# Reading a nanobody interface on a YcgL domain

Target, a YcgL domain-containing protein from Gammaproteobacteria: MNCYVYKGAKKDDYYLFLPDEFEESAPPAALPEVILQLLGELSLVVEVELTADRKLPQADVSQVIGDIQSQGFYLQMPKKDMRAEEAQYFN

Starting binder, a nanobody (VHH) of 122 residues: EVQLQASGGGFVQPGGSLRLSCAASGANFFLYVVGWFRQAPGKEREFVSAIFRFSPSQHYYADSVKGRFTISRDNSKNTVYLQMNSLRAEDTATYYCAWKDLLLDGPGSVYWGQGTQVTVSS

A model of the two together, with the target as the first chain:
Amino acid sequence: MNCYVYKGAKKDDYYLFLPDEFEESAPPAALPEVILQLLGELSLVVEVELTADRKLPQADVSQVIGDIQSQGFYLQMPKKDMRAEEAQYFN
Amino acid sequence: EVQLQASGGGFVQPGGSLRLSCAASGANFFLYVVGWFRQAPGKEREFVSAIFRFSPSQHYYADSVKGRFTISRDNSKNTVYLQMNSLRAEDTATYYCAWKDLLLDGPGSVYWGQGTQVTVSS
């Protein structure tokens, strides 16, 4: 599967994986607008072929492929946003 | 006002199963991560599992629960579930859910539910 990896202007360490090149004038219908609101302006980082044998530095290829096939994109998030490490602010 | 209700705790023998639920009310979260955490007496709160709104296969688990616990969601009910199988005595704790709004930064971005007690004992 061919894949285009984007970085957003508003967030460090988030990466958006798309099956096709992103066109700002015609965003993919499967991509929720709130994801673009989160990331801001997208910049292409790399084009990569995903295969079952491919190793990614911070993602499981099978999850990336599965999410792209089921919903049209994969959003890689930093672990701090997955673990609620900001919980120290709660009372 | 946002309120989170965690439920489904109880007493169970080792090897048993429980399903926890975390239902949100009072706000509509557009982009979120939901996490499960637990705290046993005399221990610090620890991460258990997390799920992202738009990535059903992007599930995170602490090593101590991988293969035994499964996180899932039902967006139509604003509810996240934690299926706990093959329970062990060391899983005994108060379990908490938290919802993180990814569009916000800082202290107001995370909401915590009341805990639900899980006790695994023969």
């Amino acid at each position: 599967m061919n894949c285009y990896v984007y970085k957003g202007a508003k967030k460090d360490d988030y990466y958006l994986f798309l099956p096709d090149e992103f066109e700002e004038s015609a965003p993919p219908a499967a991509l929720p607008e709130v994801i673009l609101q989160l990331l801001g302006e997208l910049s292409l980082v790399v084009e990569v072929e995903l295969t079952a044998d491919r190793k990614l530095p911070q993602a499981d290829v099978s999850q990336v492929i599965g999410d792209i096939q089921s919903q049209g994109f994969y959003l890689q998030m930093p672990k701090k946003d997955m673990r609620a490490e900001e919980a120290q602010y709660f009372n | 006002e946002v309120q989170l209700q965690a439920s489904g705790g109880g007493f169970v023998q080792p090897g048993g199963s429980l399903r926890l639920s975390c239902a949100a009310s009072g706000a509509n979260f557009f982009l979120y991560v939901v996490g499960w955490f637990r705290q046993a007496p005399g221990k610090e709160r620890e991460f258990v599992s997390a799920i992202f709104r738009f990535s059903p296969s992007q599930h995170y688990y602490a090593d101590s629960v991988k293969g035994r616990f499964t996180i899932s969601r039902d967006n139509s009910k604003n509810t996240v579930y934690l299926q706990m199988n093959s329970l062990r005595a060391e899983d005994t704790a108060t379990y908490y859910c938290a919802w993180k709004d990814l569009l916000l930064d800082g202290p107001g971005s995370v909401y915590w539910g009341q805990g639900t007690q899980v006790t695994v004992s023969s």

The binder's CDR1 and part of CDR3 lie against a target helix bearing Val34, Ile35 and Leu38. CDR2 meets the target's Gln63, Asp67 and Gln71 and the strand at Tyr74 and Leu75, while framework residues cover the target's C-terminal stretch. Numbering is sequential along each chain and follows no antibody scheme.

All structures and effects on binding here are computed, not measured. Each trial makes substitutions in the template, the best binder so far, and is compared with it.

## CDR2 and its CDR3 neighbours

Q: Trial 1 is S57E + K100R. Ser57 hydrogen-bonds to target Gln63 and Asp67; Lys100 lies against target Asp81 and forms a salt bridge with Glu86. Does this weaken the interaction?

A: Yes, it is predicted to, and no reliable pose emerges. Glutamate may be repelled by target Asp67, though the arginine could also contribute.

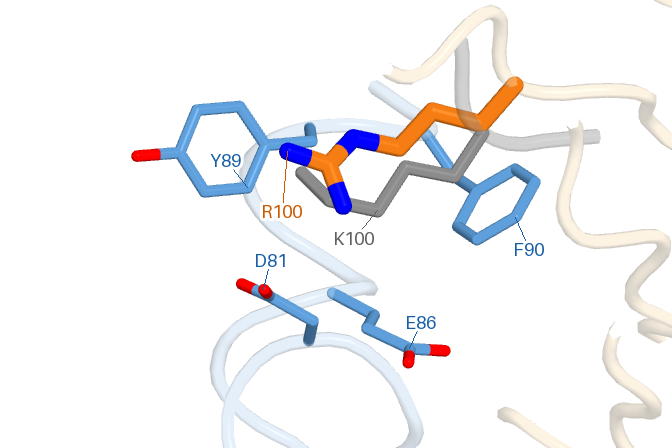
K100R near target Asp81, Glu86, Tyr89 and Phe90, with the old side chain gray, the new one orange and target residues blue. Only one of the repeated predictions is pictured each time, with dashes for its possible hydrogen bonds; a bond that most other predictions lack is treated as absent in the text.

Q: Trial 2 is P56S. Pro56 only grazes target Asp67 and Gln71. Is binding better or worse?

A: Neither; predicted binding is about equal, and the template stays. Ser56 still brushes target Asp67, and nearby contacts reshuffle, with binder Phe54 trading target Val34 for Ile35. The proline ring seems dispensable.

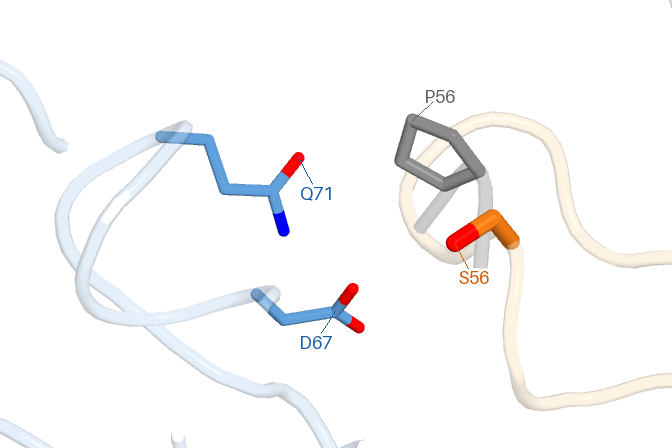
P56S beside target Asp67 and Gln71.

Q: Trial 3 is F52Y + S57D. Phe52 rests on target Leu75 and Met77, and Ser57 bonds to target Gln63 and Asp67. How does affinity change?

A: It is predicted to fall sharply, with no dependable pose. A hydroxyl in a greasy patch and a carboxylate beside target Asp67 are both plausible causes.

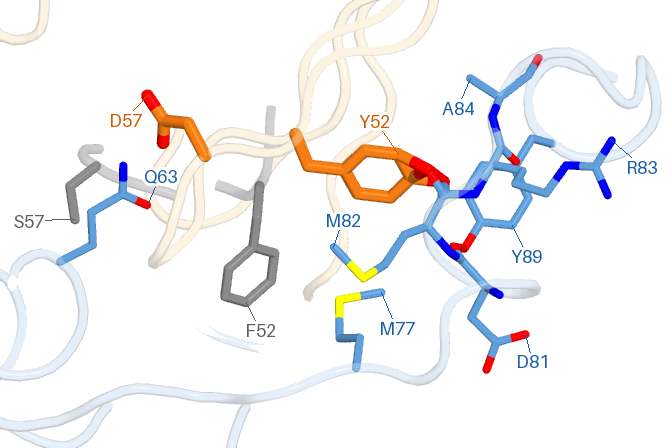
F52Y + S57D, with target residues including Gln63, Met77 and Met82.

Q: Trial 4 is S55D + S57G + S109F. Ser55 and Ser57 hydrogen-bond to target Asp67, while Ser109 skims target Glu86. Would this hurt binding?

A: Yes, it is predicted to hurt badly, and the placement becomes uncertain. Target Asp67 would lose its hydroxyl partners and gain an acidic neighbour, although the effect of Phe109 cannot be separated out.

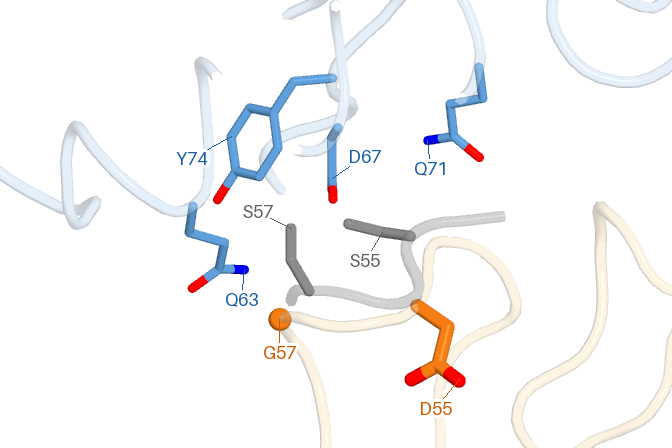
S55D + S57G near target Gln63, Asp67, Gln71 and Tyr74.

## The hydrophobic middle and the target strand

Q: Trial 5 is L102Y. Leu102 lightly touches target Lys11, Tyr14, Leu38, Met77 and Asp81. Is the substitution likely to hurt the interaction?

A: Yes, the predicted loss is large, and no convincing complex forms. A lightly touching residue can still be hemmed in, and tyrosine may be too bulky here.

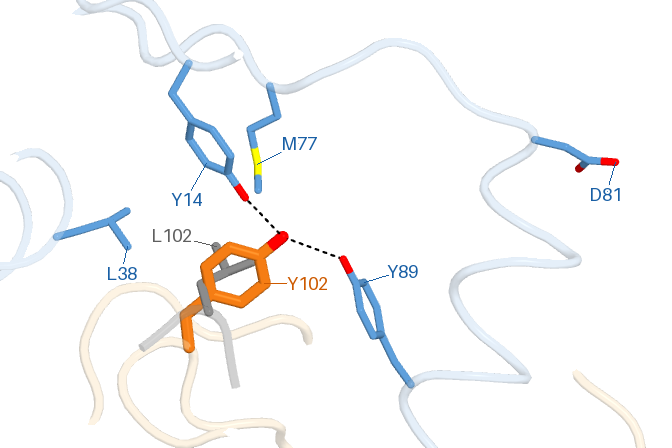
L102Y among target Tyr14, Leu38, Met77, Asp81 and Tyr89.

Q: Trial 6 is Q58I. Gln58 lies on target Tyr74 and hydrogen-bonds to the backbone of Leu75. Does this weaken the interaction?

A: Yes, the modelled interaction weakens and the pose is unresolved. Isoleucine's side chain cannot hydrogen-bond, which probably costs the link to the target strand.

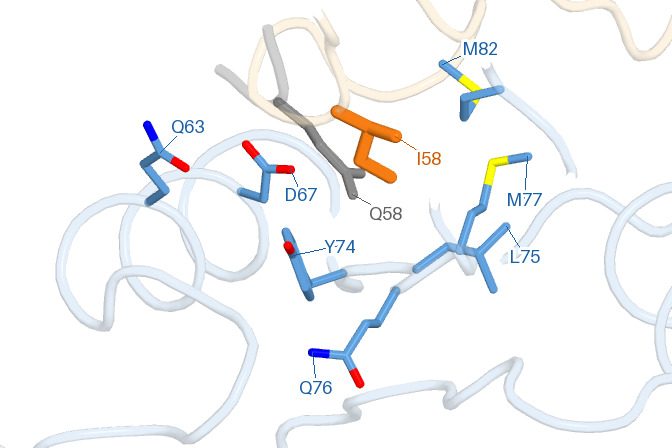
Q58I near target Tyr74, Leu75 and Gln76.

Q: Trial 7 is L31F. Leu31 nestles against target Val34, Ile35 and Leu38. Is binding better or worse?

A: Far worse, by prediction, with no trustworthy pose. Phenylalanine is also hydrophobic, so shape is the likelier problem: its rigid ring may not fit where leucine does.

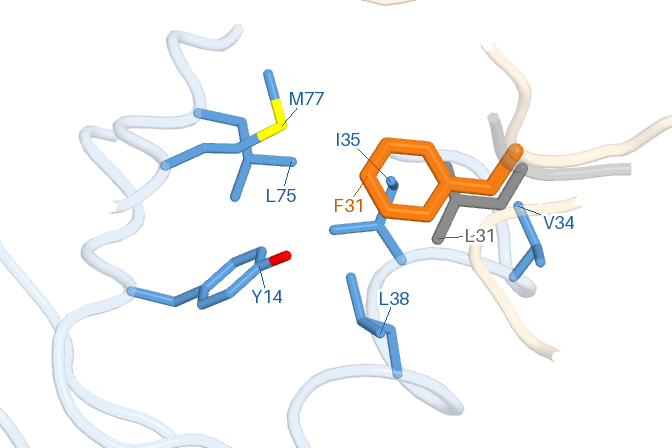
L31F near target Val34, Ile35 and Leu38.

Q: Trial 8 is F52H, replacing the ring that covers target Leu75 and Met77. How does affinity change?

A: Expected affinity drops, and the binder finds no settled position. Histidine is smaller and more polar, probably a poorer match for these nonpolar side chains.

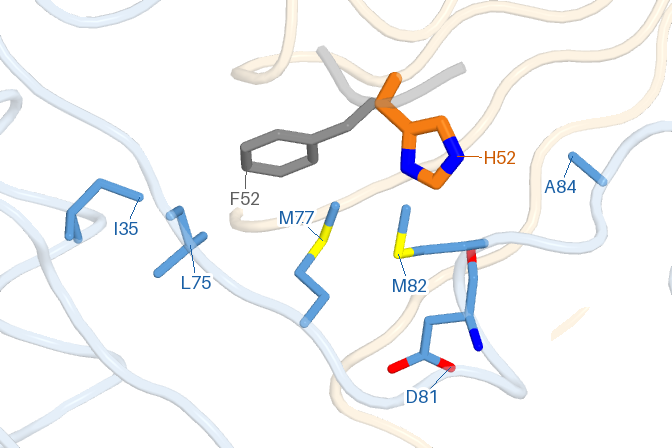
F52H near target Leu75, Met77 and Met82.

Q: Trial 9 is F52W + P107S. Phe52 contacts target Leu75 and Met77; Pro107 has no lasting target contact. Would this hurt binding?

A: Yes, it is predicted to hurt, again without a reliable pose. Tryptophan may be too large, or losing the proline may loosen CDR3.

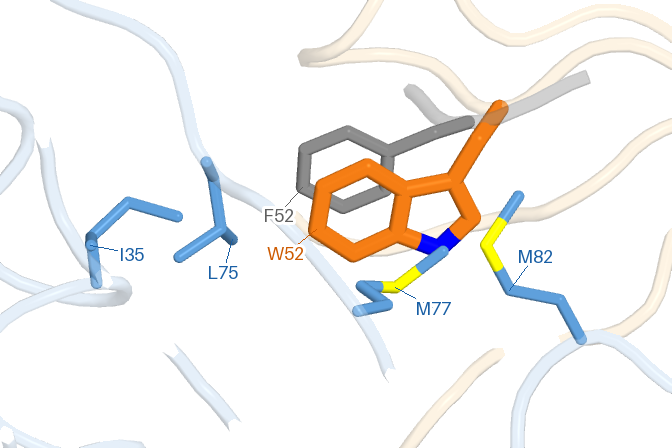
F52W near target Ile35, Leu75, Met77 and Met82.

Q: Trial 10 is L102E, at the leucine that brushes target Tyr14, Leu38, Met77 and Asp81. Is it likely to hurt the interaction?

A: Yes, severely in the prediction, which yields no credible pose. A negative charge probably sits poorly among nonpolar groups and near target Asp81. With trial 5, this suggests that both size and polarity matter here.

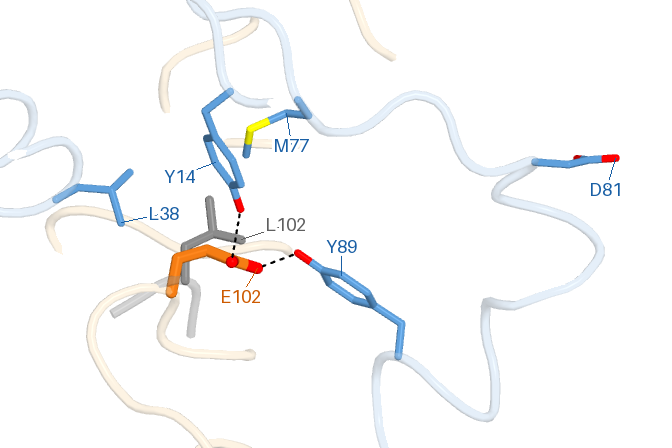
L102E among target Tyr14, Leu38, Met77, Asp81 and Tyr89.

## The CDR2 face and the flanking loops

Q: Trial 11 is A50V + R53L. Ala50 touches target Met82, while Arg53 makes no regular contact with the target. Does this weaken the interaction?

A: No, the predicted interaction tightens, and this becomes the template. Val50 meets target Phe90, and Leu53 stays out of contact. Binder Phe30 gains target Pro32, Val34 and Ile35, while some packing by binder Leu31, Val33 and Phe52 is lost. A resettled hydrophobic interface may explain the gain, but neither substitution can be credited alone.

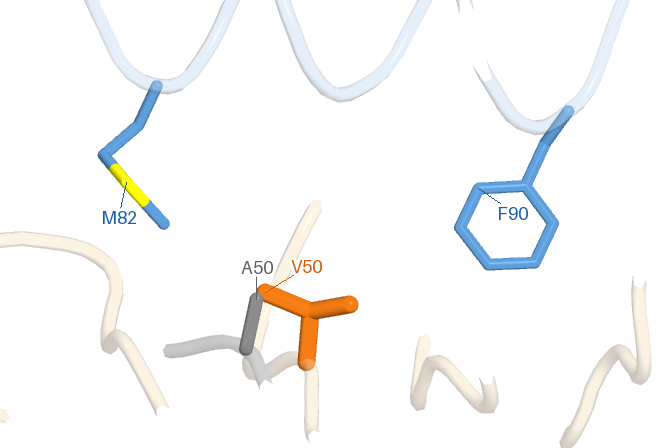
A50V with target Met82 and Phe90.

Q: Trial 12 is F54Y + S55K + S57G. Phe54 now lies on target Leu75 and Met77, with a backbone bond to Gln71; both serines bond to target Asp67. Is binding better or worse?

A: Predicted binding is far worse, with no clear pose. Lysine might be expected to suit an aspartate, but the serine hydroxyls are gone and a new hydroxyl enters a nonpolar patch. Any of these could be responsible.

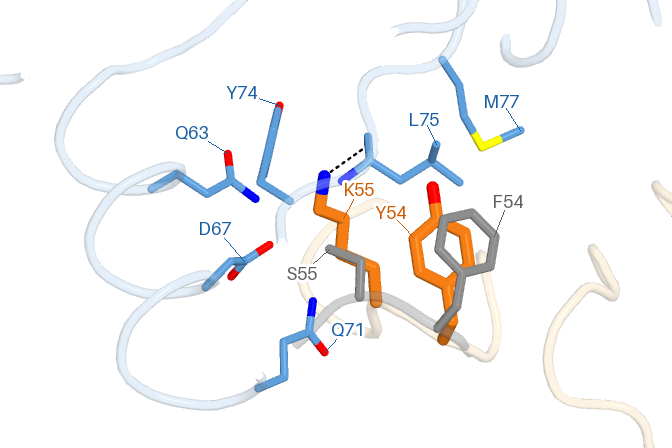
F54Y + S55K near target Asp67, Gln71, Leu75 and Met77.

Q: Trial 13 is F30Y + Q58E. Phe30 sits against target Pro32, Val34, Ile35 and Phe73; Gln58 contacts target Tyr74 and the Leu75 backbone. How does affinity change?

A: Computed affinity falls steeply, and the pose is in doubt. Glutamate, like isoleucine earlier, lacks glutamine's hydrogen-bond donor, and Tyr30 may bury a hydroxyl unfavourably.

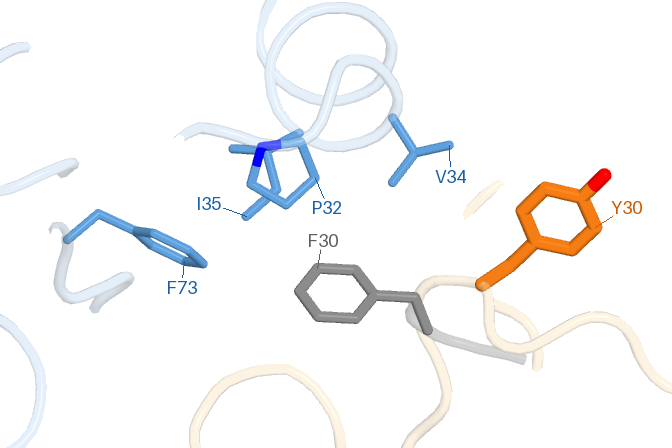
F30Y beside target Pro32, Val34, Ile35 and Phe73.

Q: Trial 14 is F54Y + L102M. Both old residues now rest on target Met77, and Phe54 also meets target Leu75 and Gln71. Would this hurt binding?

A: Yes, a large loss is predicted, without a dependable pose. F54Y recurs from trial 12, making its hydroxyl a suspect, but no replacement for Leu102 has fared well either.

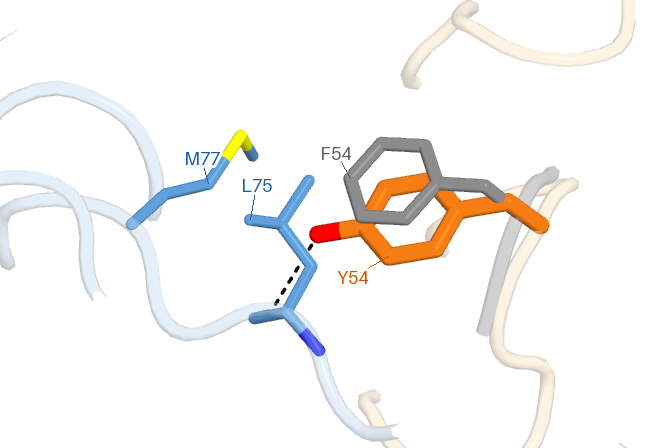
F54Y with target Leu75 and Met77.

Q: Trial 15 is L31V + K100R + G106T. Leu31 touches target Val34 and Leu38, Lys100 now lies on target Tyr89 and Phe90, and Gly106 has no consistent contact. Is this likely to hurt the interaction?

A: Yes, predicted binding declines. Val31 keeps target Val34 but loses Leu38. Arg100 retains target Phe90 and bonds to the Tyr89 backbone, while Thr106 stays clear. Binder Leu102 trades target Met77 for Tyr89, and CDR2 loosens around target Asp67 and Gln71. Valine may be too short, though the cause is not isolated.

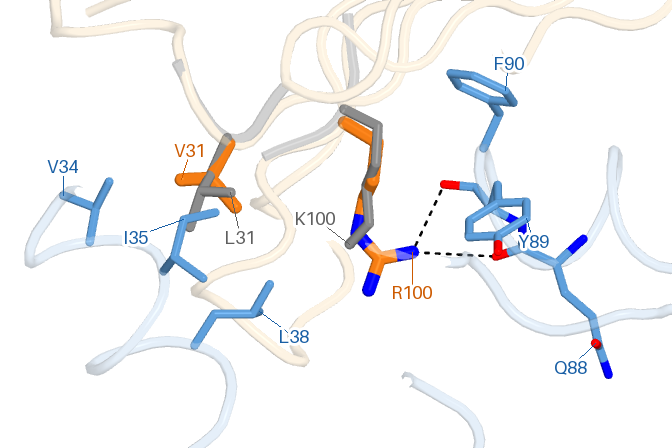
L31V + K100R, with target residues including Val34, Leu38, Tyr89 and Phe90.

Q: Trial 16 is S57T. Ser57 touches target Gln63 and hydrogen-bonds to it and to Asp67. Does this weaken the interaction?

A: No, the predicted interaction tightens greatly, making this the template. Thr57 keeps those bonds, adds one to the target Gln63 backbone, and fits against Gly66 and Asp67. Binder Tyr60 also gains a bond to target Gln63. Threonine preserves the hydroxyl that glutamate, aspartate and glycine lack, and its methyl probably fills space left by the target's glycine.

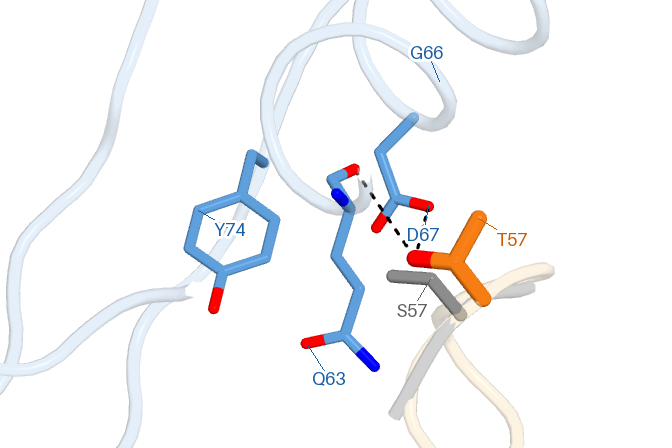
S57T near target Gln63, Gly66, Asp67 and Tyr74.

Q: Trial 17 is Y32F + A98P + L103F. Tyr32 has no stable target contact, Ala98 touches target Phe90, and Leu103 lies on target Gln37 and Leu38. Is binding better or worse?

A: Better, by prediction, and all three substitutions are kept. Phe103 extends to target Val34, Pro98 stays on target Phe90, and Phe32 remains out of contact. Binder Leu31 regains target Ile35, and binder Phe47 and Tyr60 add packing. Broader helix coverage or a stiffer CDR3 base may help; the trial cannot distinguish them.

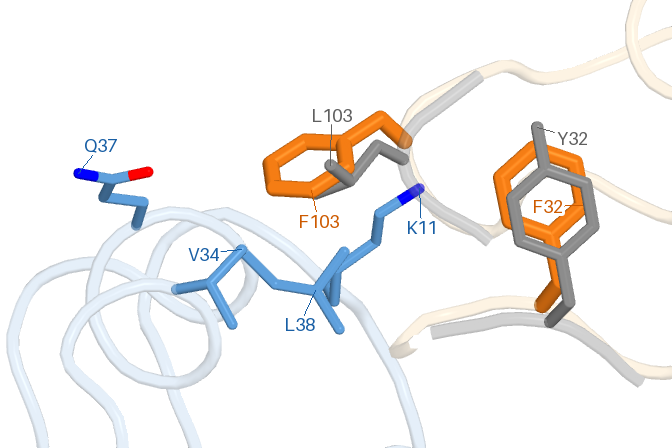
Y32F + L103F, with target Lys11, Val34, Gln37 and Leu38.

## The whole interface

The best design carries Y32F + A50V + R53L + S57T + A98P + L103F. It is predicted to bind far better than the starting binder, with a confidently modelled interface.

Final binder: EVQLQASGGGFVQPGGSLRLSCAASGANFFLFVVGWFRQAPGKEREFVSVIFLFSPTQHYYADSVKGRFTISRDNSKNTVYLQMNSLRAEDTATYYCPWKDLFLDGPGSVYWGQGTQVTVSS

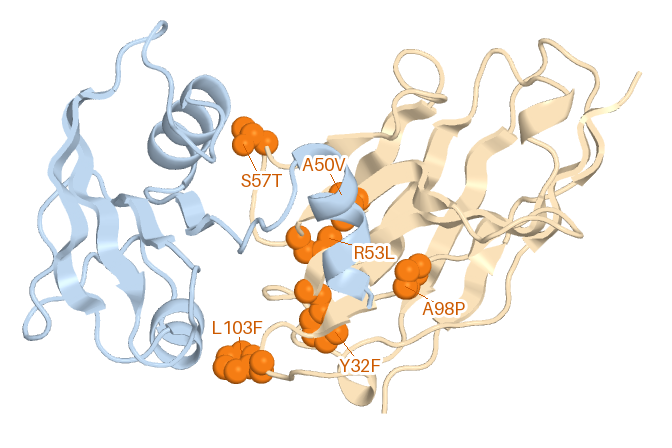
The final complex, with the target pale blue, the binder pale orange and side chains that differ from the start as orange spheres.

The predictions favor closely fitted nonpolar side chains over most of this site. Binder Phe30, Leu31 and Phe103 cover the target helix around Val34, while Phe52, Phe54 and Leu102 surround target Met77. Binder Val50 and Pro98 join the packing around target Phe90, although each arrives alongside other substitutions.

At the polar edge, the predictions favor small hydroxyl side chains facing target Asp67: serine at binder position 55 and especially threonine at 57, the only isolated gain. Binder Gln58 supplies a hydrogen bond to the target strand, and Asp105 pairs with target Lys11.

The models disfavor a ring at binder position 31, histidine at 52, isoleucine at 58, and tyrosine or glutamate at 102. With less certainty, since they appear only in combinations, also avoid acids or glycine facing target Asp67, arginine at binder position 100, and tyrosine in place of binder Phe30, Phe52 or Phe54.